Design review: a minibinder against clostridial tRNA dimethylallyltransferase

This site on tRNA dimethylallyltransferase from Clostridia combines two kinds of chemistry. A helix crowded with arginine and lysine runs beside a hydrophobic patch of methionine, phenylalanine, leucine and tryptophan, so a binder has to cover nonpolar surface while accommodating the charges at its edge. All structures and binding outcomes described here are computed, not measured.

Target sequence: MKKIPIIILTGPTAVGKTNLSIDLAKELNAEIISADSMQIYKYMDIGSAKVTEEETQGVKHYLVDEVTPDYVFSVSEFQKRADDYIQKINKDNKKVLVTGGTGLYLNSLIYDMDFAKSDANNELREKLRIELEENGIDYMHNKLKELDPEAADRIHKNNTKRVIRALEVCLSGEKMNDFSKDLKFNEKYNPIIIVLNRERNHLYERINKRVDIMMDNGLIDEVKNLLKMGYTKDMISMQGIGYKEIIKYLDGEYTLDEAIDIIKRDSRRYAKRQLTWFRRYDDAKWFNLDEYSDSQVLKNDIIMHIEKML

Starting binder: MSEDDEVTLEEFIERVEKLEEGPLDEEEKKEYAEVYNANPELVTVGNVEAAILFYFFVLMGEYSFF

This is the structural model for those sequences.
């Protein structure tokens, strides 16, 4: 059986993936699977930079608006749903275009990865927090001492945040294998990986401006509405960049200026880490958007590369 | 020289900066120090890149391994 081609268009947040992805999907007769950890959530539109219905121009998108914010959506869930959608798109004789910047989600398609352990440990911090609440600080520190006596000597039992973090690290050491360089390729797919980039300072200017546009477009009102609907700050969705900082502003922990500055800074940090992740894709073709004065030339170069690799 | 040798905090920070191709600000260094100091023995010469990538997700809250 021939491997299914999956065209992966990735790049750091704010690089300019959305409009290009639509143009590519139209020309390739493709449907889009979103590899973004936030766009899956209904009602979380502004802060996730979710494509609007008008922006899609009729191109079908999967893994956008599929769950409510209280749903625990994991990389295992992404992999399962994406695999099903890839089969559906391929049976319809269309190309698969995966677009988004969530590196672990991309890895779940590129490599042969089993996330059964990840699902079993998805709530590890919550389990440890409950265990602390039920058993107390002495119990938790002794648990750390049994697993890592040297860490227990360095960390005072009253610093419960550090004790829980140390326990998380000890109990999750097996999970570092998911980030190893010796991952095996997924035999089901032929990935064609395209990474968009810009000069770093230009990228950061775009990130900062996008945050300002989100504020102007009503991010605060979006967060207020989410809270009014019963979604809480402890939900994974509500801990995303943009959402957690606005919640802290609304509860008085941050001034508005502090919240905005932190969102911008954390978004820039996120983009830097995305680029570090993408540089590990040895087979990826990189396109620096700053080298193109004509977006049509860029699109044509990308199409030519994709068709050569098909 | 051994892949099992431990990596110091200073060396870990240098490897993060090298891998990210840019300097860390003081708050980033503090965050990385916190996760490193939780279990310094976890980070070895042989696994330092994997550890950094794992800690990316710990620090960003995207990996609900917690």
């Amino acid at each position: 059986m021939k491997k299914i081609p999956i065209i992966i268009l990735t790049g750091p947040t704010a690089v300019g993936k959305t409009n290009l992805s639509i143009d590519l999907a139209k020309e390739l007769n493709a449907e889009i699977i979103s590899a973004d950890s936030m766009q899956i959530y209904k009602y979380m539109d502004i802060g996730s930079a979710k494509v609007t219905e008008e922006e899609t121009q009729g191109v079908k998108h999967y893994l956008v608006d599929e769950v409510t914010p209280d749903y625990v959506f994991s990389v295992s869930e992404f992999q399962k749903r994406a695999d099903d959608y890839i089969q559906k798109i391929n049976k319809d004789n269309k190309k698969v275009l995966v677009t988004g910047g969530t590196g672990l989600y991309l890895n779940s398609l590129i490599y042969d990865m089993d996330f059964a352990k990840s699902d079993a440990n998805n709530e590890l911090r919550e389990k440890l927090r409950i265990e602390l609440e039920e058993n107390g600080i002495d119990y938790m520190h002794n648990k750390l001492k049994e697993l890592d006596p040297e860490a227990a000597d360095r960390i005072h039992k009253n610093n419960t945040k550090r004790v829980i973090r140390a326990l998380e690290v000890c109990l999750s050491g097996e999970k570092m294998n998911d980030f190893s360089k010796d991952l095996k390729f997924n035999e089901k797919y032929n990935p064609i990986i395209i990474v968009l980039n810009r000069e770093r300072n230009h990228l950061y200017e775009r990130i900062n401006k996008r945050v300002d546009i989100m504020m102007d477009n009503g991010l605060i009102d979006e967060v207020k509405n989410l809270l009014k609907m019963g979604y809480t700050k402890d939900m994974i969705s509500m801990q995303g960049i943009g959402y957690k900082e606005i919640i802290k502003y609304l509860d008085g922990e941050y001034t508005l200026d502090e919240a905005i500055d932190i969102i911008k800074r954390d978004s820039r940090r996120y983009a830097k880490r995305q680029l570090t992740w993408f540089r590990r894709y040895d087979d990826a073709k990189w396109f620096n958007l700053d080298e193109y004065s004509d977006s049509q030339v860029l699109k044509n170069d990308i199409i030519m590369h994709i068709e050569k690799m098909l | 020289m051994s892949e099992d040798d431990e990596v110091t905090l200073e060396e870990f920070i240098e490897r993060v900066e090298k891998l990210e191709e840019g300097p860390l600000d003081e708050e980033e260094k503090k965050e990385y120090a916190e996760v490193y100091n939780a279990n310094p023995e976890l980070v070895t010469v042989g696994n330092v890149e994997a550890a950094i990538l794992f800690y990316f997700f710990v620090l960003m809250g995207e990996y609900s391994f917690f």

The binder has 66 residues, so any higher residue number belongs to the target. Each variant makes swaps in the baseline, the best binder up to that point.

1. Glu10Asp and Leu53Phe. Glu10, in the binder's first helix, makes no lasting contact, while Leu53, in the third, rests against target Phe179, Trp277 and Arg280. The pair is predicted to stabilize the complex and enters the baseline. Phe53 keeps those partners and adds Thr276, and Asp10 stays off the target. Fuller coverage by the aromatic ring is the likely reason, though neither swap is tested alone.

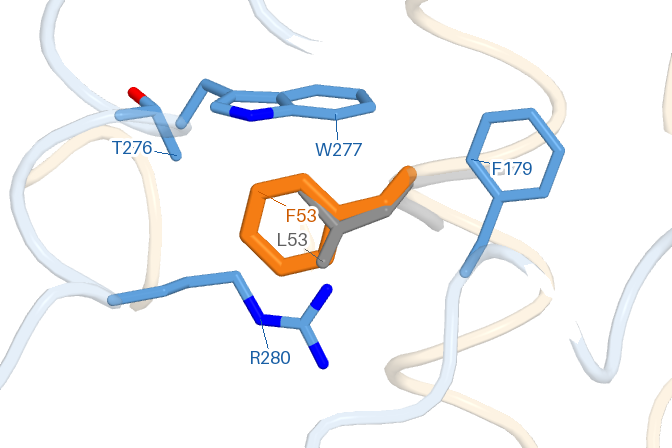
Leu53Phe beside target Phe179, Thr276, Trp277 and Arg280, with the old side chain gray, the new one orange and target residues blue. Throughout, dashed lines are the polar contacts of just the one model drawn; the text counts only contacts that most of the models share.

2. Glu28Lys and Phe57Lys. Glu28, in the second helix, lies against target Arg269 and forms a salt bridge with Lys272; Phe57, in the third, touches Leu104 and Phe179. This variant is expected to be a much weaker binder and is dropped. It sits in a different pose, with Lys28 disengaged and Lys57 against Asn121 and Phe179. Repulsion from the basic helix and the cost of placing charge on nonpolar surface could both contribute.

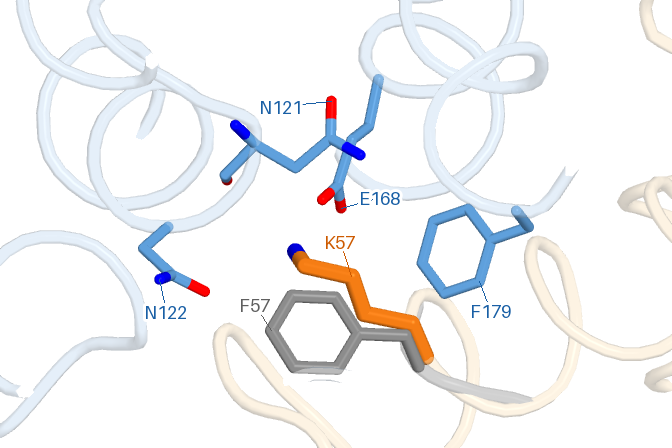
Phe57Lys near target Asn121, Asn122, Glu168 and Phe179, with the old binder overlaid on the new pose.

3. Glu20Leu, Glu21Gln and Phe66Glu. Glu20, ending the first helix, touches target Thr276 and pairs with Lys272. Glu21, in the next loop, pairs with Arg279, and terminal Phe66 has no regular partner. Together the swaps are expected to reduce affinity, so the baseline stands. The pose shifts: Leu20 touches Lys272 and Arg273, Gln21 stays against Arg279, and Glu66 is free. The lost salt bridges may be responsible.

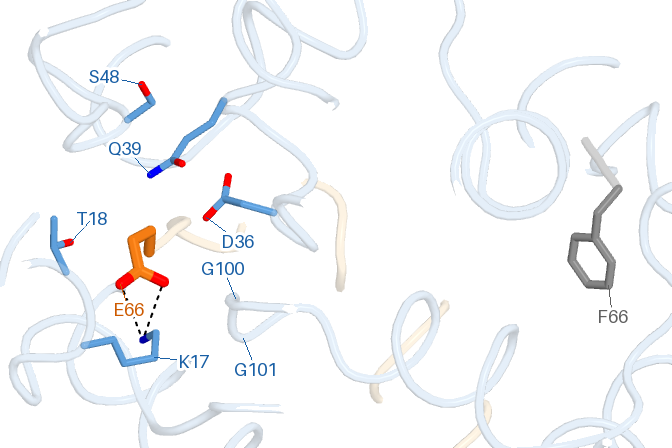
Phe66Glu with target residues including Lys17, Thr18, Asp36 and Gln39, the old binder overlaid on the new pose.

4. Glu20Leu alone replaces the glutamate that meets target Lys272 and Thr276. It is predicted to destabilize the complex and is not kept. The pose again shifts, placing leucine against Lys272 and Arg273, and binder Glu28 gains a salt bridge to Arg269. Nonpolar contact apparently cannot substitute for the carboxylate at position 20.

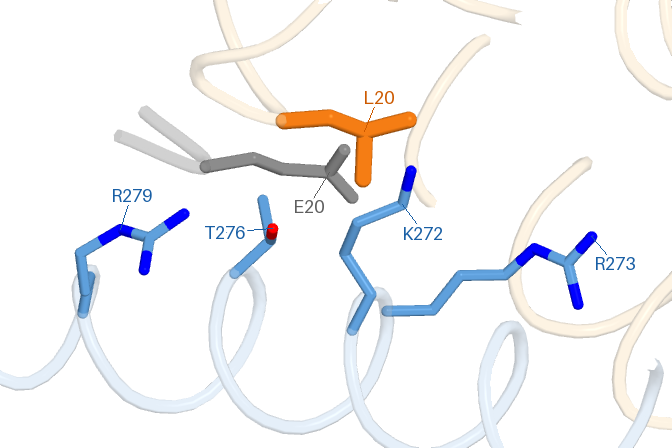
Glu20Leu beside target Lys272, Arg273, Thr276 and Arg279.

5. Glu21Gln, Leu42Tyr and Phe57Ala. Glu21 pairs with target Arg279, loop residue Leu42 touches Ser172 and Met176, and Phe57 meets Leu104 and Phe179. The combination is expected to enhance affinity, and all three swaps carry forward. Gln21 remains against Arg279 without the salt bridge, Tyr42 covers Val169 and Met176, and Ala57 meets Phe179 and Trp277. Binder Phe56 also reaches Trp277 and Glu20 gains a hydrogen bond to Thr276, although Glu27 and Glu31 lose their bridges to Arg269. The small alanine may let the third helix settle closer, but the credit cannot be divided.

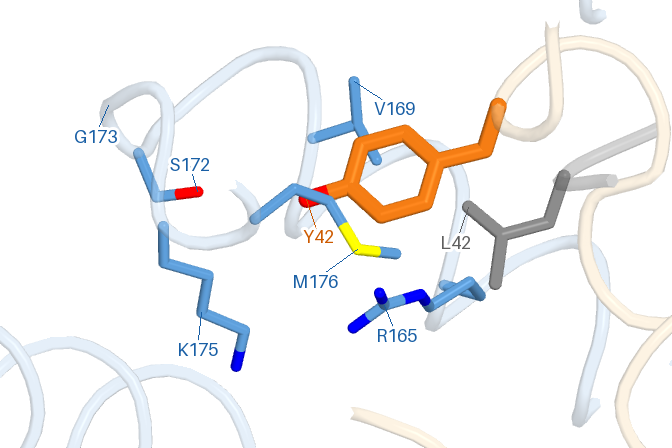
Leu42Tyr among target residues including Val169, Ser172 and Met176.

6. Glu20Lys reverses the charge of a residue that now touches target Lys272 and Arg273 and hydrogen-bonds to Thr276. The swap is predicted to destabilize the complex severely and is discarded. Lys20 still touches Lys272 but brings its charge close to Arg273. The pose shifts, binder Tyr32 loses its hydrogen bond to Arg273, and Tyr42 leaves Val169 and Met176. Taken with the leucine result, this suggests that removing the acid is costly and that repulsion adds to the cost.

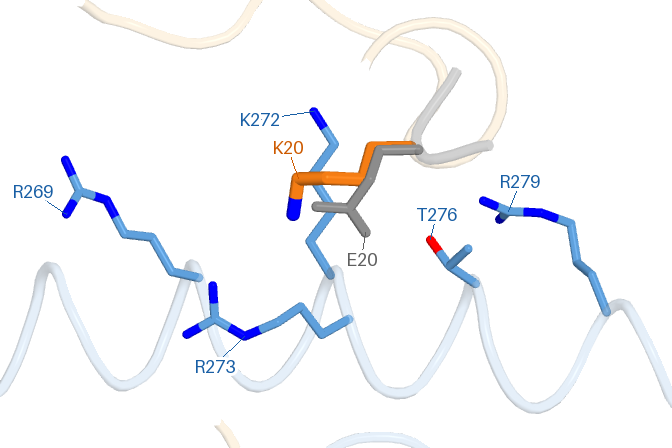
Glu20Lys beside target Arg269, Lys272, Arg273, Thr276 and Arg279.

7. Phe54Met changes a third-helix residue lying against target Lys175, Met176 and Phe179. The variant is expected to be a stronger binder and becomes the baseline. Met54 retains Met176 and Phe179, while binder Asn47 and Ala50 gain contact with Met176, and Tyr63 with Phe179. Flexible methionine probably fits this patch better than a rigid ring, letting its neighbors approach.

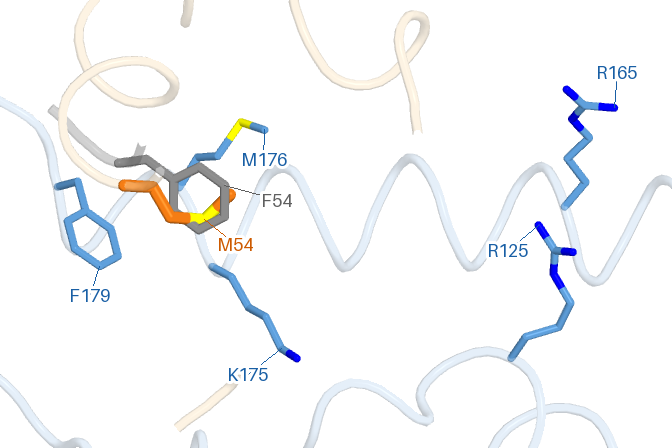
Phe54Met with target residues including Lys175, Met176 and Phe179.

8. Tyr42His, Ala50Leu and Phe65Glu. Tyr42 covers target Val169 and Met176, third-helix Ala50 sits against Met176 and Phe179, and Phe65, in the tail, grazes Asn122. These swaps are expected to reduce affinity sharply, and none is kept. His42 moves to Arg154, Leu50 touches Phe179 and Ser180, and Glu65 forms a salt bridge with Arg165 plus backbone hydrogen bonds to it and Arg125. Positions 42 and 50 both let go of Met176, which may outweigh the tail's gains.

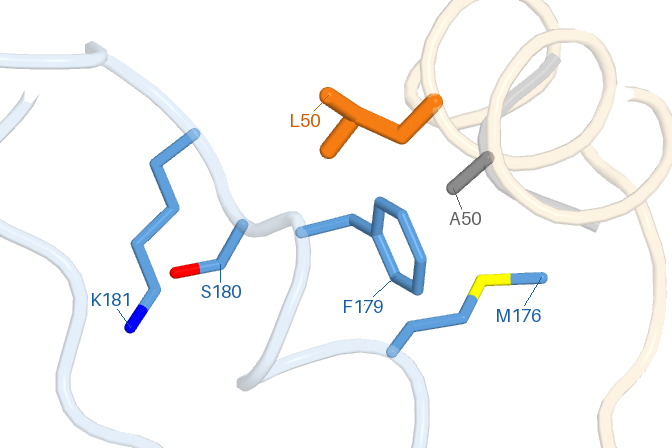
Ala50Leu beside target Met176, Phe179, Ser180 and Lys181.

9. Glu27Leu, Phe53Tyr and Phe65Met. Second-helix Glu27 only brushes target Arg265 and Arg269, Phe53 lies on Thr276, Trp277 and Arg280, and Phe65 grazes Asn122. Predicted affinity is essentially unchanged, and the baseline stays. Tyr53 keeps the ring's partners and adds Phe179, while Leu27 and Met65 remain marginal. A conservative swap at the center and peripheral ones elsewhere plausibly leave the main packing intact.

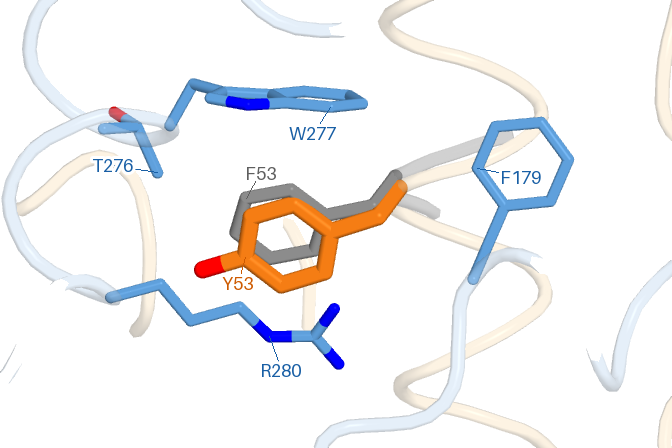
Phe53Tyr beside target Phe179, Thr276, Trp277 and Arg280.

10. Glu20Pro, Ala57Val and Phe65Tyr. Glu20 touches target Lys272 and hydrogen-bonds to Thr276, Ala57 meets Phe179 and Trp277, and Phe65 skims Asn122. A far weaker binder is expected, and the variant is set aside. Pro20 touches Arg279 instead, binder Leu19 loses its backbone hydrogen bond to that arginine, and Tyr32 loses its bond to Arg273. Val57 adds Leu104, and Tyr65 reaches Arg165 and Lys175. Proline is the likeliest cause, since it removes the acid and constrains the helix end, but its effect is not isolated.

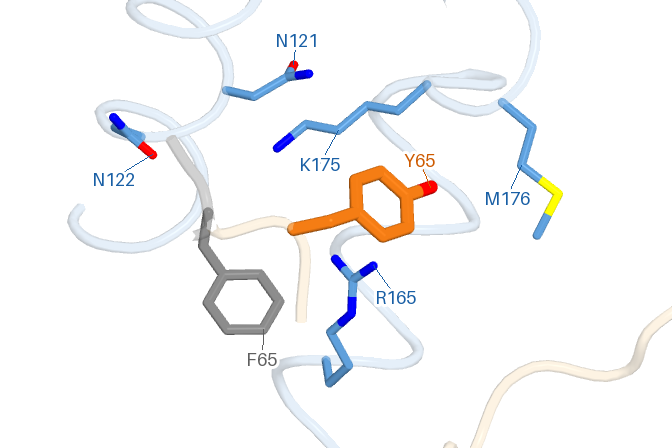
Phe65Tyr with target residues including Asn122, Arg165 and Lys175.

11. Phe66Glu alone alters the last residue, which has no consistent target contact. The complex is predicted to be about as stable as before, and the swap is not adopted. Glu66 makes a backbone hydrogen bond to target Arg125, which probably counts for little at a mobile chain end.

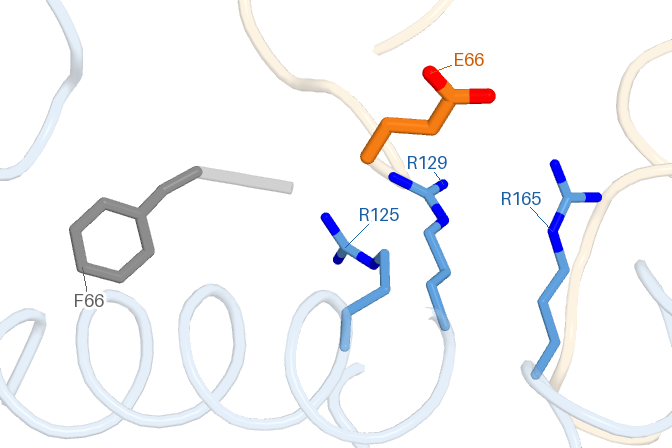
Phe66Glu near target Arg125, Arg129 and Arg165, with the old binder overlaid on the new pose.

12. Tyr42Asp, Glu49Arg and Phe56Met. Tyr42 covers target Val169 and Met176. In the third helix, Glu49 pairs with Arg280, and Phe56 spans Arg273, Thr276 and Trp277. Little change in affinity is expected, so the baseline holds. Asp42 keeps Met176 and forms a salt bridge with Arg165, Arg49 hardly reaches Arg280, and Met56 retains only Thr276. The new bridge, along with binder Met60 reaching Trp277, may offset the losses.

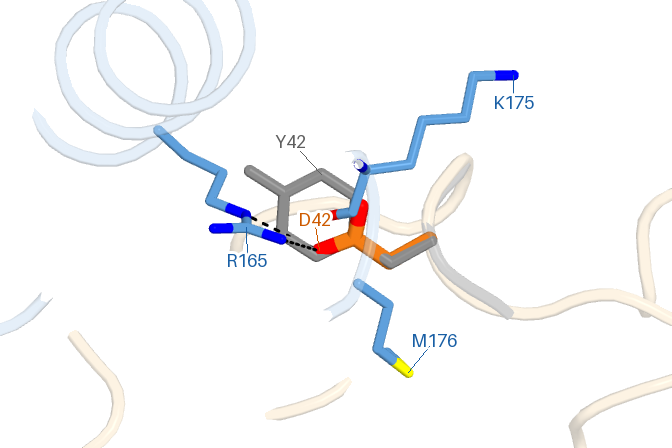
Tyr42Asp near target Arg165, Lys175 and Met176, with the old binder overlaid on the new pose.

13. Phe53His, Gly61Ala and Ser64Tyr. Phe53 lies on target Thr276, Trp277 and Arg280, whereas Gly61 and Ser64, in the tail, have no regular partners. The set is predicted to destabilize the complex greatly and is rejected. No reliable binding geometry emerges, so contacts cannot explain the result. A more polar ring at 53 or lost backbone freedom at 61 might contribute.

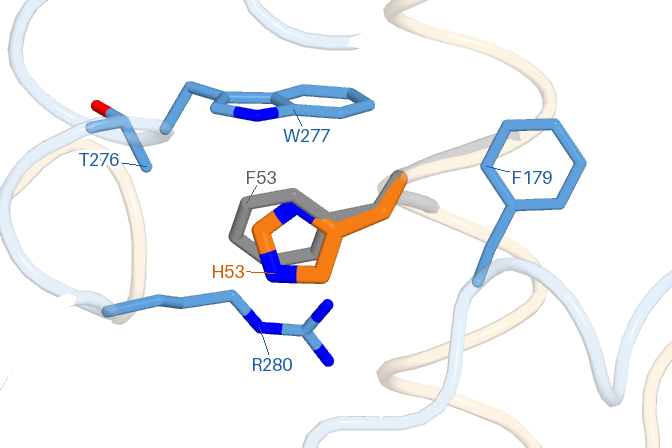
Phe53His with target Phe179, Thr276, Trp277 and Arg280, the variant overlaid on the earlier design's pose.

14. Asp25Pro, Phe65Tyr and Phe66Leu. Loop residue Asp25 pairs with target Arg269, Phe65 grazes Asn122, and Phe66 is unengaged. The variant is expected to bind about as well as the baseline, which is retained. Pro25 and Leu66 make no lasting contact, and Tyr65 only brushes Arg125. New salt bridges from binder Glu20, Glu28 and Glu31 to the basic helix may compensate for the missing aspartate.

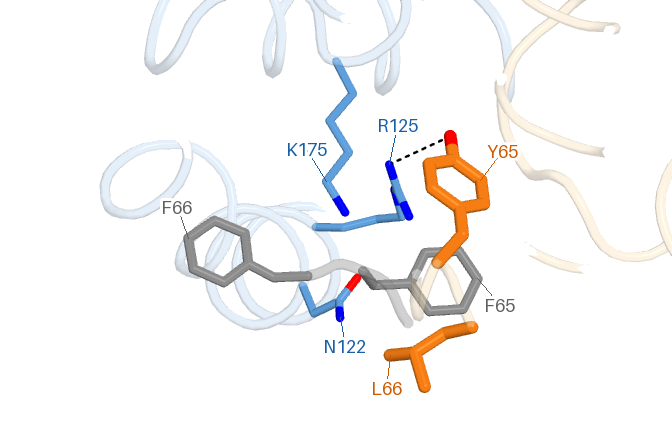
Phe66Leu and Phe65Tyr near target Asn122, Arg125 and Lys175, with the old binder overlaid on the new pose.

The best design is variant 7, which carries Glu10Asp, Glu21Gln, Leu42Tyr, Leu53Phe, Phe54Met and Phe57Ala. It is expected to be a much stronger binder than the starting design, and its interface is modelled with confidence.

Final binder: MSEDDEVTLDEFIERVEKLEQGPLDEEEKKEYAEVYNANPEYVTVGNVEAAIFMYFAVLMGEYSFF

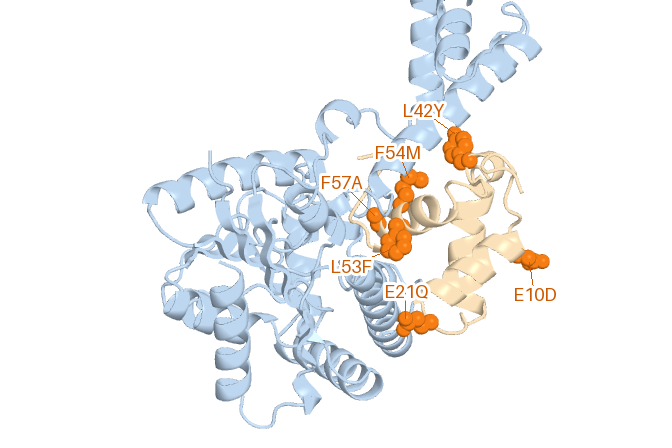
The whole final complex, with the target pale blue, the binder pale orange and side chains that differ from the start as orange spheres.

Against the target's Met176, Phe179 and Trp277, the predictions favor a nonpolar third helix of mixed sizes: phenylalanine or tyrosine at binder position 53, methionine at 54, and alanine at 50 and 57, supported by Phe56 and loop residue Tyr42. Only Met54 is established by a single swap; the other preferences are inferred from combinations.

Against the basic helix, they favor glutamate at binder position 20, beside target Lys272 and Thr276, since every variant replacing it is predicted to bind more weakly. Acids at 25, 28 and 31 and the Tyr32 hydrogen bond complete this face, though individual salt bridges at 21, 25 and 49 appear expendable when other swaps accompany them. The predictions argue against leucine or lysine at 20 and, less directly, against proline there, lysine at 28 or 57, a bulkier residue at 50 and histidine at 53. Extra contacts from tail positions 65 and 66 bring no evident predicted benefit.